The binder covers a helical surface on a relaxase/mobilization nuclease domain protein from Holdemanella, where lysines and arginines lie among aromatic side chains. The binder is a nanobody (VHH), and the target sequence may be just one domain of the full protein.

Target: MDDLLDKHMNGLLDQRKYLYSRSYKEKDLIAKAKLFKEAKALTPDIKVLRSQIKSLDYIRKRSSKYREYNKQLEQKRNLDKQRA

Starting nanobody: QVQLVESGGGSVQAGGSLRLSCAASGQTFDINAFGWFRQAPGKEREGVAALLKVIGKTYYADSVKGRFTVSLDNAKNTVYLQMNSLKPEDTALYYCAAGDDLPDEPFDLEGYDYWGQGTQVTVSA

Here is the predicted structure of the unmutated complex.
Amino acid sequence: MDDLLDKHMNGLLDQRKYLYSRSYKEKDLIAKAKLFKEAKALTPDIKVLRSQIKSLDYIRKRSSKYREYNKQLEQKRNLDKQRA
Amino acid sequence: QVQLVESGGGSVQAGGSLRLSCAASGQTFDINAFGWFRQAPGKEREGVAALLKVIGKTYYADSVKGRFTVSLDNAKNTVYLQMNSLKPEDTALYYCAAGDDLPDEPFDLEGYDYWGQGTQVTVSA
């Protein structure tokens, strides 16, 4: 899931960079404006993907901490049983 | 959202140097352009230097070419304006600006989405 989002975002980033680079080299003002507009249109999609990736990373970190906490609780219970 | 905080302004004699800093915080991954602008009393805000991050190009106003240098430290999310050979005409309130996208023209004020509060530079004769 995360790999697919990262690949999609990187694809959009590369495409936007390409379109902006072409736009700045373009001498025909109509073609230049069209390329610039196409590049700008990718920014909202990139922002959404970046937000989704951040949200998933946050969830994974919390899951990691939860698993660590439960592991510590299990170890404590096992030690208490051995002493009882 | 992005917040910009300028620093490094002050008073200097003509011929001197200053380095302005602009610290960006927030969603800085989405910044595609940085600009430095200035406004002297009674004058319109004008472009000084621009750094178009996504394409790796810098632009300068003719009045500052060869004297001013814009640079970016990505690790610190900080943009700098090195100002050398300062003249009394450089006296102004200097603003840092940043955009989610590239401006249509490097010094198009409306192409920049975020603005700092400004730092004063005063150059005495």

The structures and the changes in binding described here all come from computation, with nothing measured. Numbering runs sequentially along each chain, without an antibody scheme. Every mutation is in the nanobody, and each variant is built on and compared with the parent, the best design up to that point.

## Variant 1: position 101

The CDR3 mutation p.Asp101Asn is expected to help. The starting design cannot be placed on the target with confidence, so there are no old contacts to compare. In the variant, Asn101 hydrogen-bonds to the target's Tyr20 and Thr43 and packs against its Lys40. Asparagine keeps aspartate's shape but drops the charge and adds a hydrogen-bond donor, which may suit a partly enclosed polar site. This variant becomes the parent.

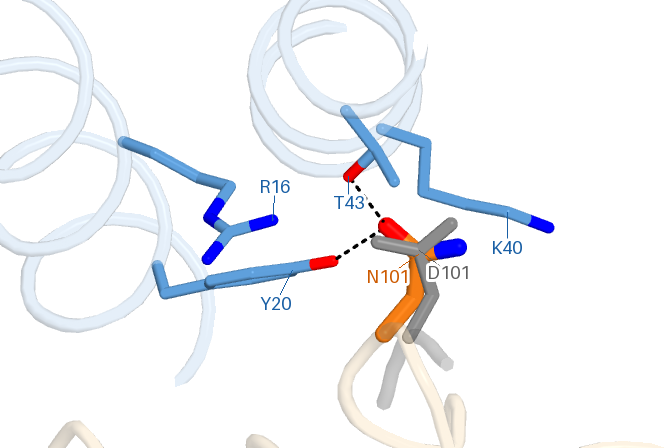
The p.Asp101Asn site, with the old side chain in gray, the new one in orange and target residues Arg16, Tyr20, Lys40 and Thr43 in blue. Only one of the repeated predictions is pictured each time, with dashes for its possible hydrogen bonds; the discussion ignores those that don't recur across predictions.

## Variant 2: positions 30 and 54

Combining p.Asp30Ser in CDR1 with p.Val54Ile in CDR2 gives a nanobody that is predicted to bind far worse. In the parent, Asp30 forms a salt bridge with the target's Arg50, and Val54 rests against the target's Lys17. Serine gives up the charge pairing and isoleucine adds bulk, but the variant has no reliable pose, and the two effects cannot be separated. Neither mutation is kept.

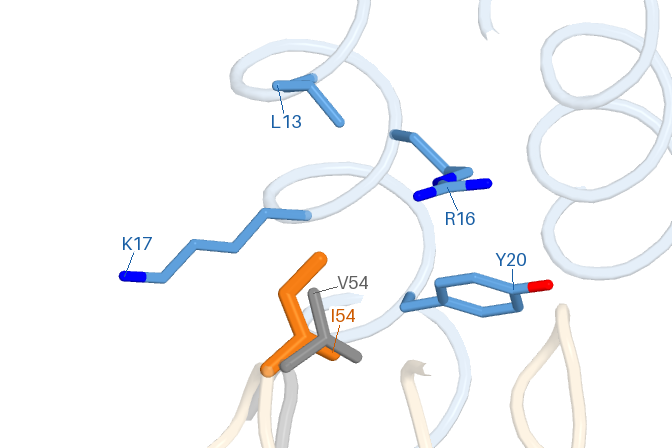
The p.Val54Ile mutation laid onto the parent's pose, with target residues Leu13, Arg16, Lys17 and Tyr20.

## Variant 3: position 30

On its own, p.Asp30Ile underperforms badly in silico. A hydrocarbon side chain cannot replace the salt bridge to the target's Arg50, and the complex is no longer modelled with confidence. With nothing else changed, this suggests that the negative charge helps anchor CDR1. Asp30 stays.

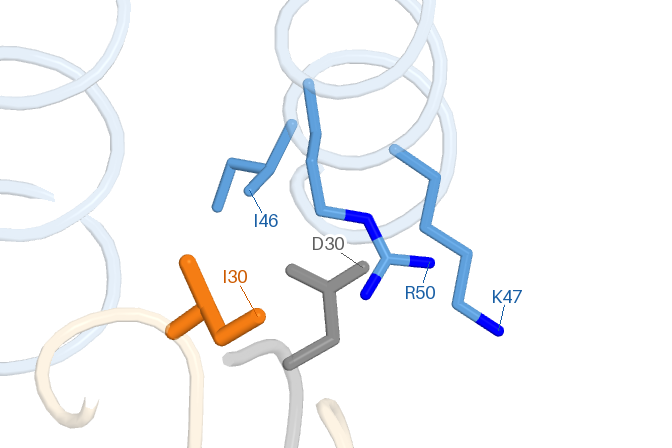
The p.Asp30Ile site with target residues Ile46, Lys47 and Arg50.

## Variant 4: position 102

For p.Leu102Val in CDR3, the predicted effect is negative. The parent's Leu102 packs against the target's Tyr20 and Tyr24, while its backbone hydrogen-bonds to Tyr20. Valine is also hydrophobic, but it is shorter and branches closer to the backbone, so it may not reach the rings as well. No dependable pose is available to check that, and leucine is retained.

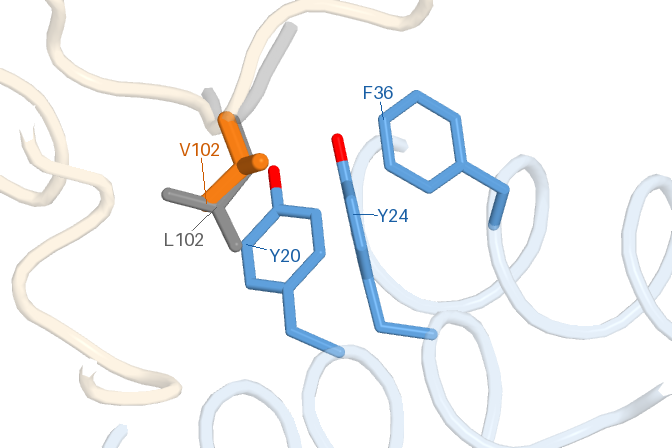
The p.Leu102Val site with target residues Tyr20, Tyr24 and Phe36.

## Variant 5: position 102

The mutation p.Leu102Arg is expected to hurt severely. Leucine's compact contact with the target's tyrosines gives way to an uncertain binding mode. Arginine can stack on aromatic rings, but here it probably brings too much length and an unwelcome positive charge to an already basic surface. The parent is unchanged.

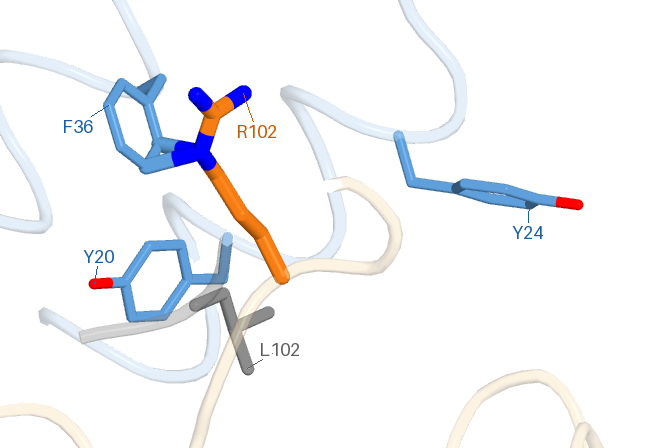
Arginine introduced by p.Leu102Arg, shown with the target's Tyr20, Tyr24 and Phe36.

## Variant 6: position 100

With p.Asp100His in CDR3, the nanobody is predicted to bind much worse. Asp100 in the parent both lies against the target's Lys47 and forms a salt bridge with it. Histidine is bulkier and mostly neutral, so either size or lost charge could explain the result, and the variant finds no convincing placement. It is set aside.

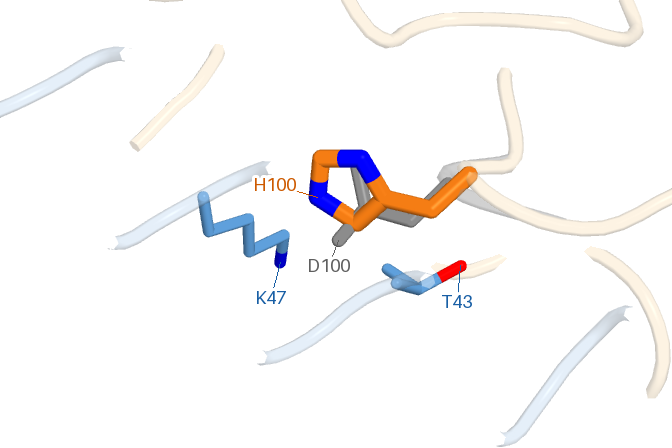
The p.Asp100His mutation laid onto the parent's pose, with target residues Thr43 and Lys47.

## Variant 7: position 100

The predicted effect of p.Asp100Asn is strongly negative, and the pose again becomes uncertain. Asparagine is nearly the same size as aspartate, which points to the lost salt bridge with the target's Lys47 as the likely cause. The same substitution is favorable one residue along, at 101, so neighboring aspartates can have very different roles. Asp100 remains.

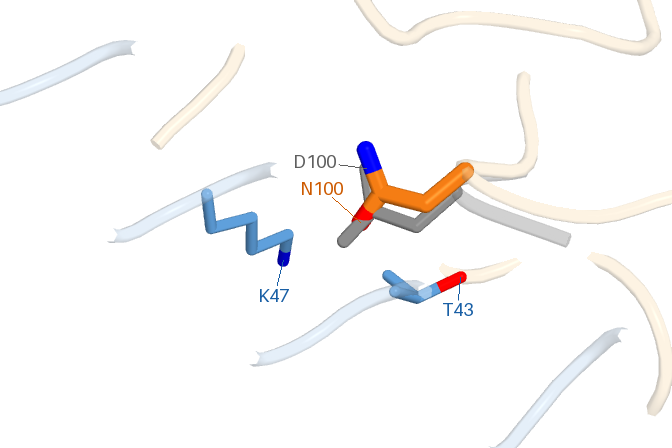
The p.Asp100Asn mutation on the parent's pose, beside the target's Thr43 and Lys47.

## Variant 8: position 102

A variant carrying p.Leu102Glu underperforms the parent by a wide margin in silico. It has no trustworthy pose in which to look for the packing on the target's Tyr20 and Tyr24. Since both charges fare very poorly here and valine less so, the site seems to need a nonpolar side chain of about leucine's reach, however basic the wider surface is. Glutamate is not adopted.

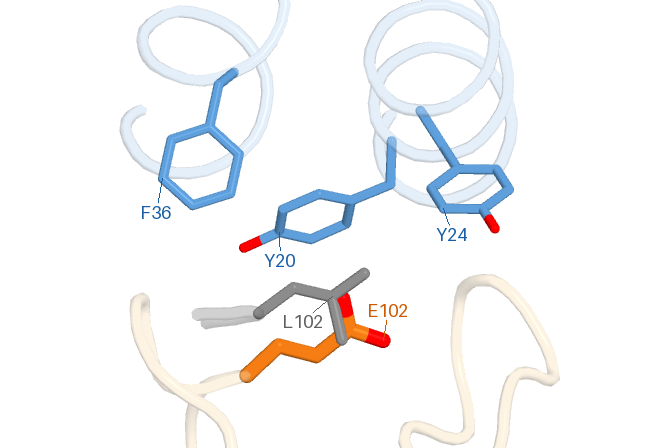
Glutamate introduced by p.Leu102Glu, shown with the target's Tyr20, Tyr24 and Phe36.

## Variant 9: position 59

At the end of CDR2, p.Tyr59Met is predicted to bind about as well as the parent. Tyrosine only grazes the target's Tyr24, and methionine does the same. Such a peripheral contact apparently depends little on the ring or its hydroxyl. With no gain, the parent keeps Tyr59.

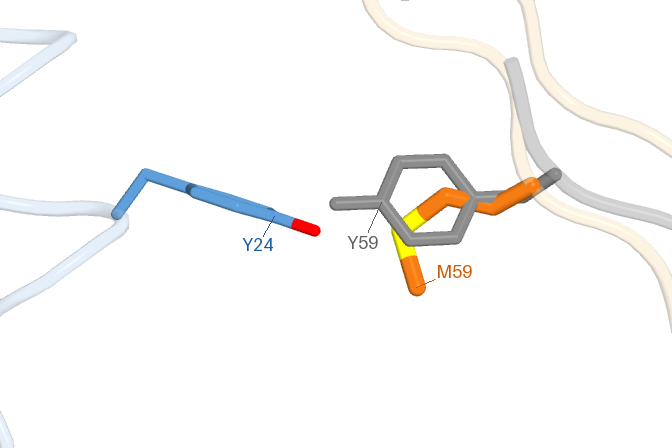
The p.Tyr59Met site with target residue Tyr24.

## Variant 10: positions 30 and 102

Together, p.Asp30Tyr and p.Leu102Val are expected to hurt. The pair removes the salt bridge to the target's Arg50 and shortens the side chain that meets its Tyr20 and Tyr24, leaving no well-defined complex. Valine at 102 is already unfavorable alone, so this says little about what tyrosine does at 30. Both are dropped.

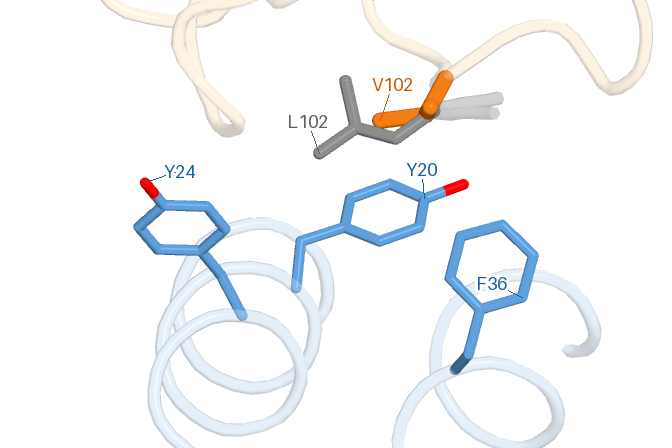
The p.Leu102Val site in the double mutant, with target residues Tyr20, Tyr24 and Phe36.

## Variant 11: positions 30 and 54

Pairing p.Asp30Tyr with p.Val54Tyr has a large negative predicted effect. Big aromatic rings replace both the acid that pairs with the target's Arg50 and the small side chain against its Lys17, and the docking becomes unreliable. The result fits a need for charge at 30, though either mutation could be responsible. The parent stands.

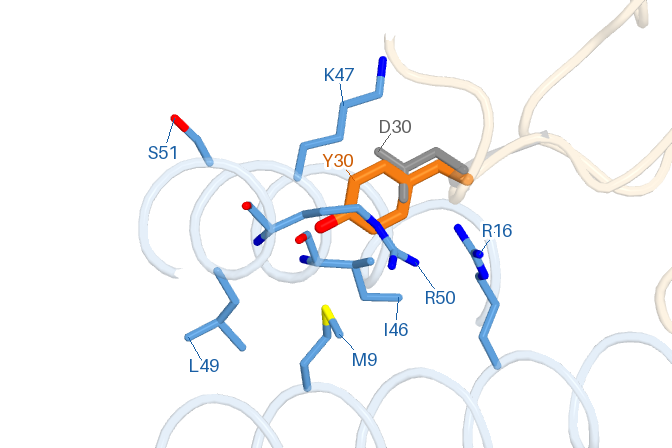
The p.Asp30Tyr mutation laid onto the parent's pose, with target residues including Ile46, Lys47, Arg50 and Ser51.

## Variant 12: position 32

In CDR1, p.Asn32Leu outperforms the parent in silico. Asn32 hydrogen-bonds to the target's Arg16, whereas leucine gives up that bond and packs against both Arg16 and Tyr20. Arginine has a hydrocarbon stem, and covering it along with a tyrosine ring is plausibly worth more than a hydrogen bond that water could also supply. The new parent carries Leu32 and Asn101.

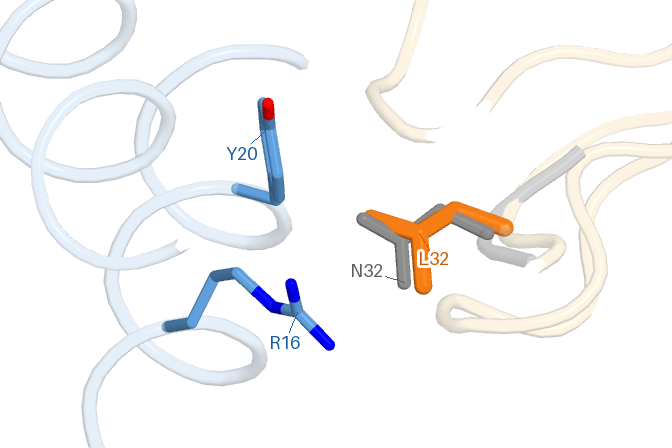
The p.Asn32Leu site with target residues Arg16 and Tyr20.

## Variant 13: position 54

Tried singly on this parent, p.Val54Tyr is predicted to bind worse. Valine simply packs on the target's Lys17. Tyrosine packs against the target's Arg16, Lys17 and Tyr20, and hydrogen-bonds to Arg16 and to the backbone of Leu13 and Lys17. These richer contacts do not explain the outcome, although fitting the ring might carry a cost in strain or desolvation. Val54 is kept.

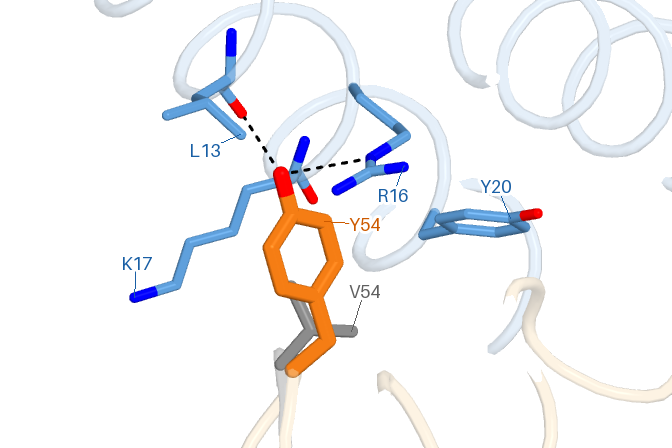
The p.Val54Tyr site with target residues Leu13, Arg16, Lys17 and Tyr20.

## Variant 14: position 52

The CDR2 mutation p.Leu52Gly is expected to hurt a great deal. Leu52 sits against the target's Tyr24, and glycine leaves no side chain to do so. It may also loosen the loop, and either effect could account for the loss of a clear pose. Leucine stays in place.

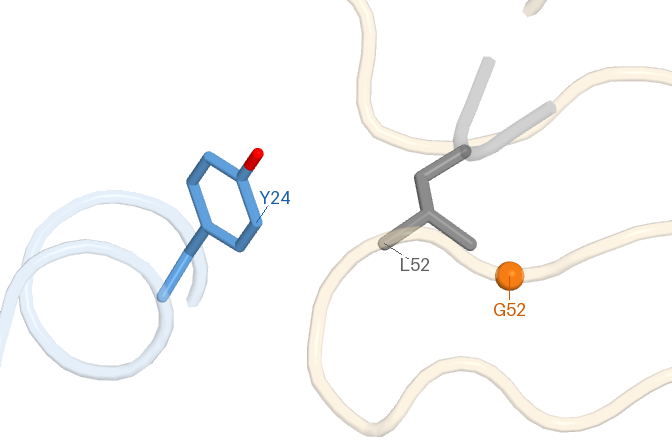
The p.Leu52Gly site with target residue Tyr24.

## Variant 15: positions 29 and 32

For p.Phe29Tyr together with p.Leu32Ile, both in CDR1, the predicted effect is positive. Phe29 only brushes the target's Arg50, while Tyr29 packs against it, a common arrangement for tyrosine and arginine. Ile32 keeps leucine's contacts with the target's Arg16 and Tyr20. The clearer contact change is at 29, but isoleucine could also fit better, so neither can take sole credit. Both pass into the new parent.

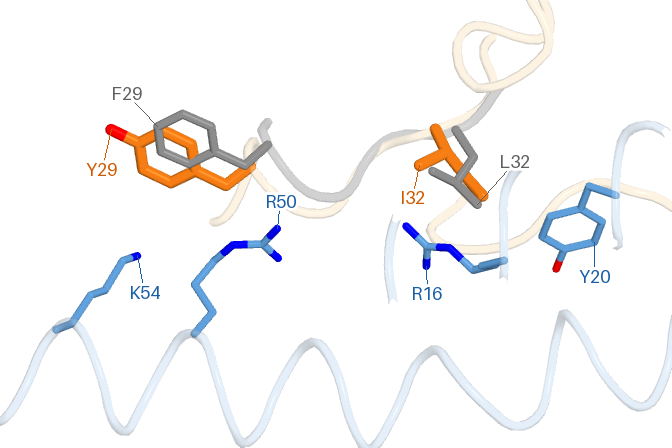
The p.Phe29Tyr and p.Leu32Ile sites with target residues Arg16, Tyr20, Arg50 and Lys54.

## Variant 16: position 104

With p.Asp104Tyr in CDR3, the nanobody is predicted to bind better. Asp104 lies against the target's Phe36 with no salt bridge to offset its charge. Tyrosine keeps that contact and extends it to the target's Lys32 and Ala33. An aromatic ring is probably a better match for this patch of phenyl ring, methyl group and lysine stem. The mutation is carried forward.

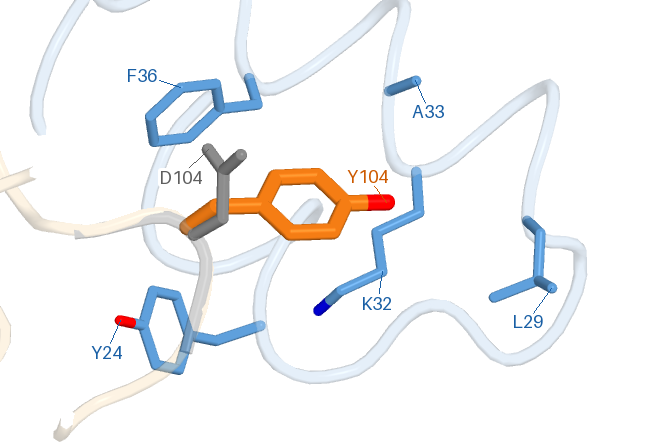
The p.Asp104Tyr site with target residues Tyr24, Leu29, Lys32, Ala33 and Phe36.

## The resulting design

Variant 16 is the best design overall, combining p.Phe29Tyr, p.Asn32Ile, p.Asp101Asn and p.Asp104Tyr relative to the start. It far outperforms the starting nanobody in silico, and its interface is modelled with confidence.

Final nanobody: QVQLVESGGGSVQAGGSLRLSCAASGQTYDIIAFGWFRQAPGKEREGVAALLKVIGKTYYADSVKGRFTVSLDNAKNTVYLQMNSLKPEDTALYYCAAGDNLPYEPFDLEGYDYWGQGTQVTVSA

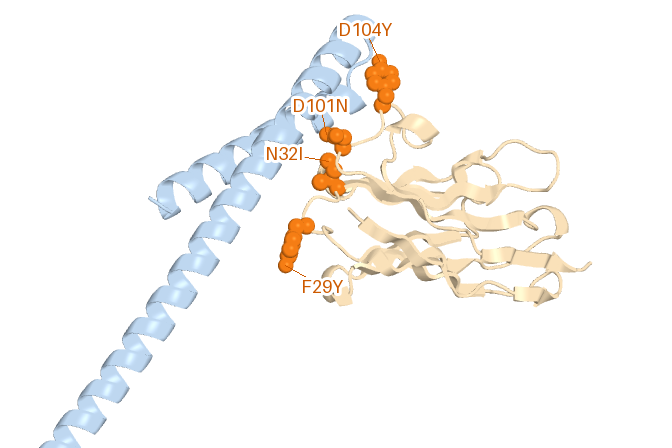
The whole final complex, with the target in pale blue, the nanobody in pale orange and side chains that differ from the start as orange spheres.

## What this target wants from a binder

The predictions favor nonpolar packing around the target's Tyr20 and Tyr24. The nanobody's Leu102 meets both rings and Leu52 meets Tyr24, while leucine or isoleucine at 32 covers Tyr20 and Arg16. The nanobody's Ile55, Pro106 and Pro103 backbone also contact this region, though they are untested. Nearby, a neutral amide at 101 suits the target's Tyr20 and Thr43, and tyrosine at 104 suits its Phe36 patch.

They also favor acids where a basic partner is directly available, with the nanobody's Asp100 facing Lys47 and its Asp30 facing Arg50. Tyr29 adds packing on that same arginine, although its separate benefit is unknown, and position 59 tolerates methionine.

On these predictions, avoid removing either salt bridge, shortening or charging Leu102, stripping the side chain from Leu52, or enlarging Val54 to tyrosine. Even on this basic surface, negative charge appears useful only in specific places, and extra contacts do not always improve predicted binding.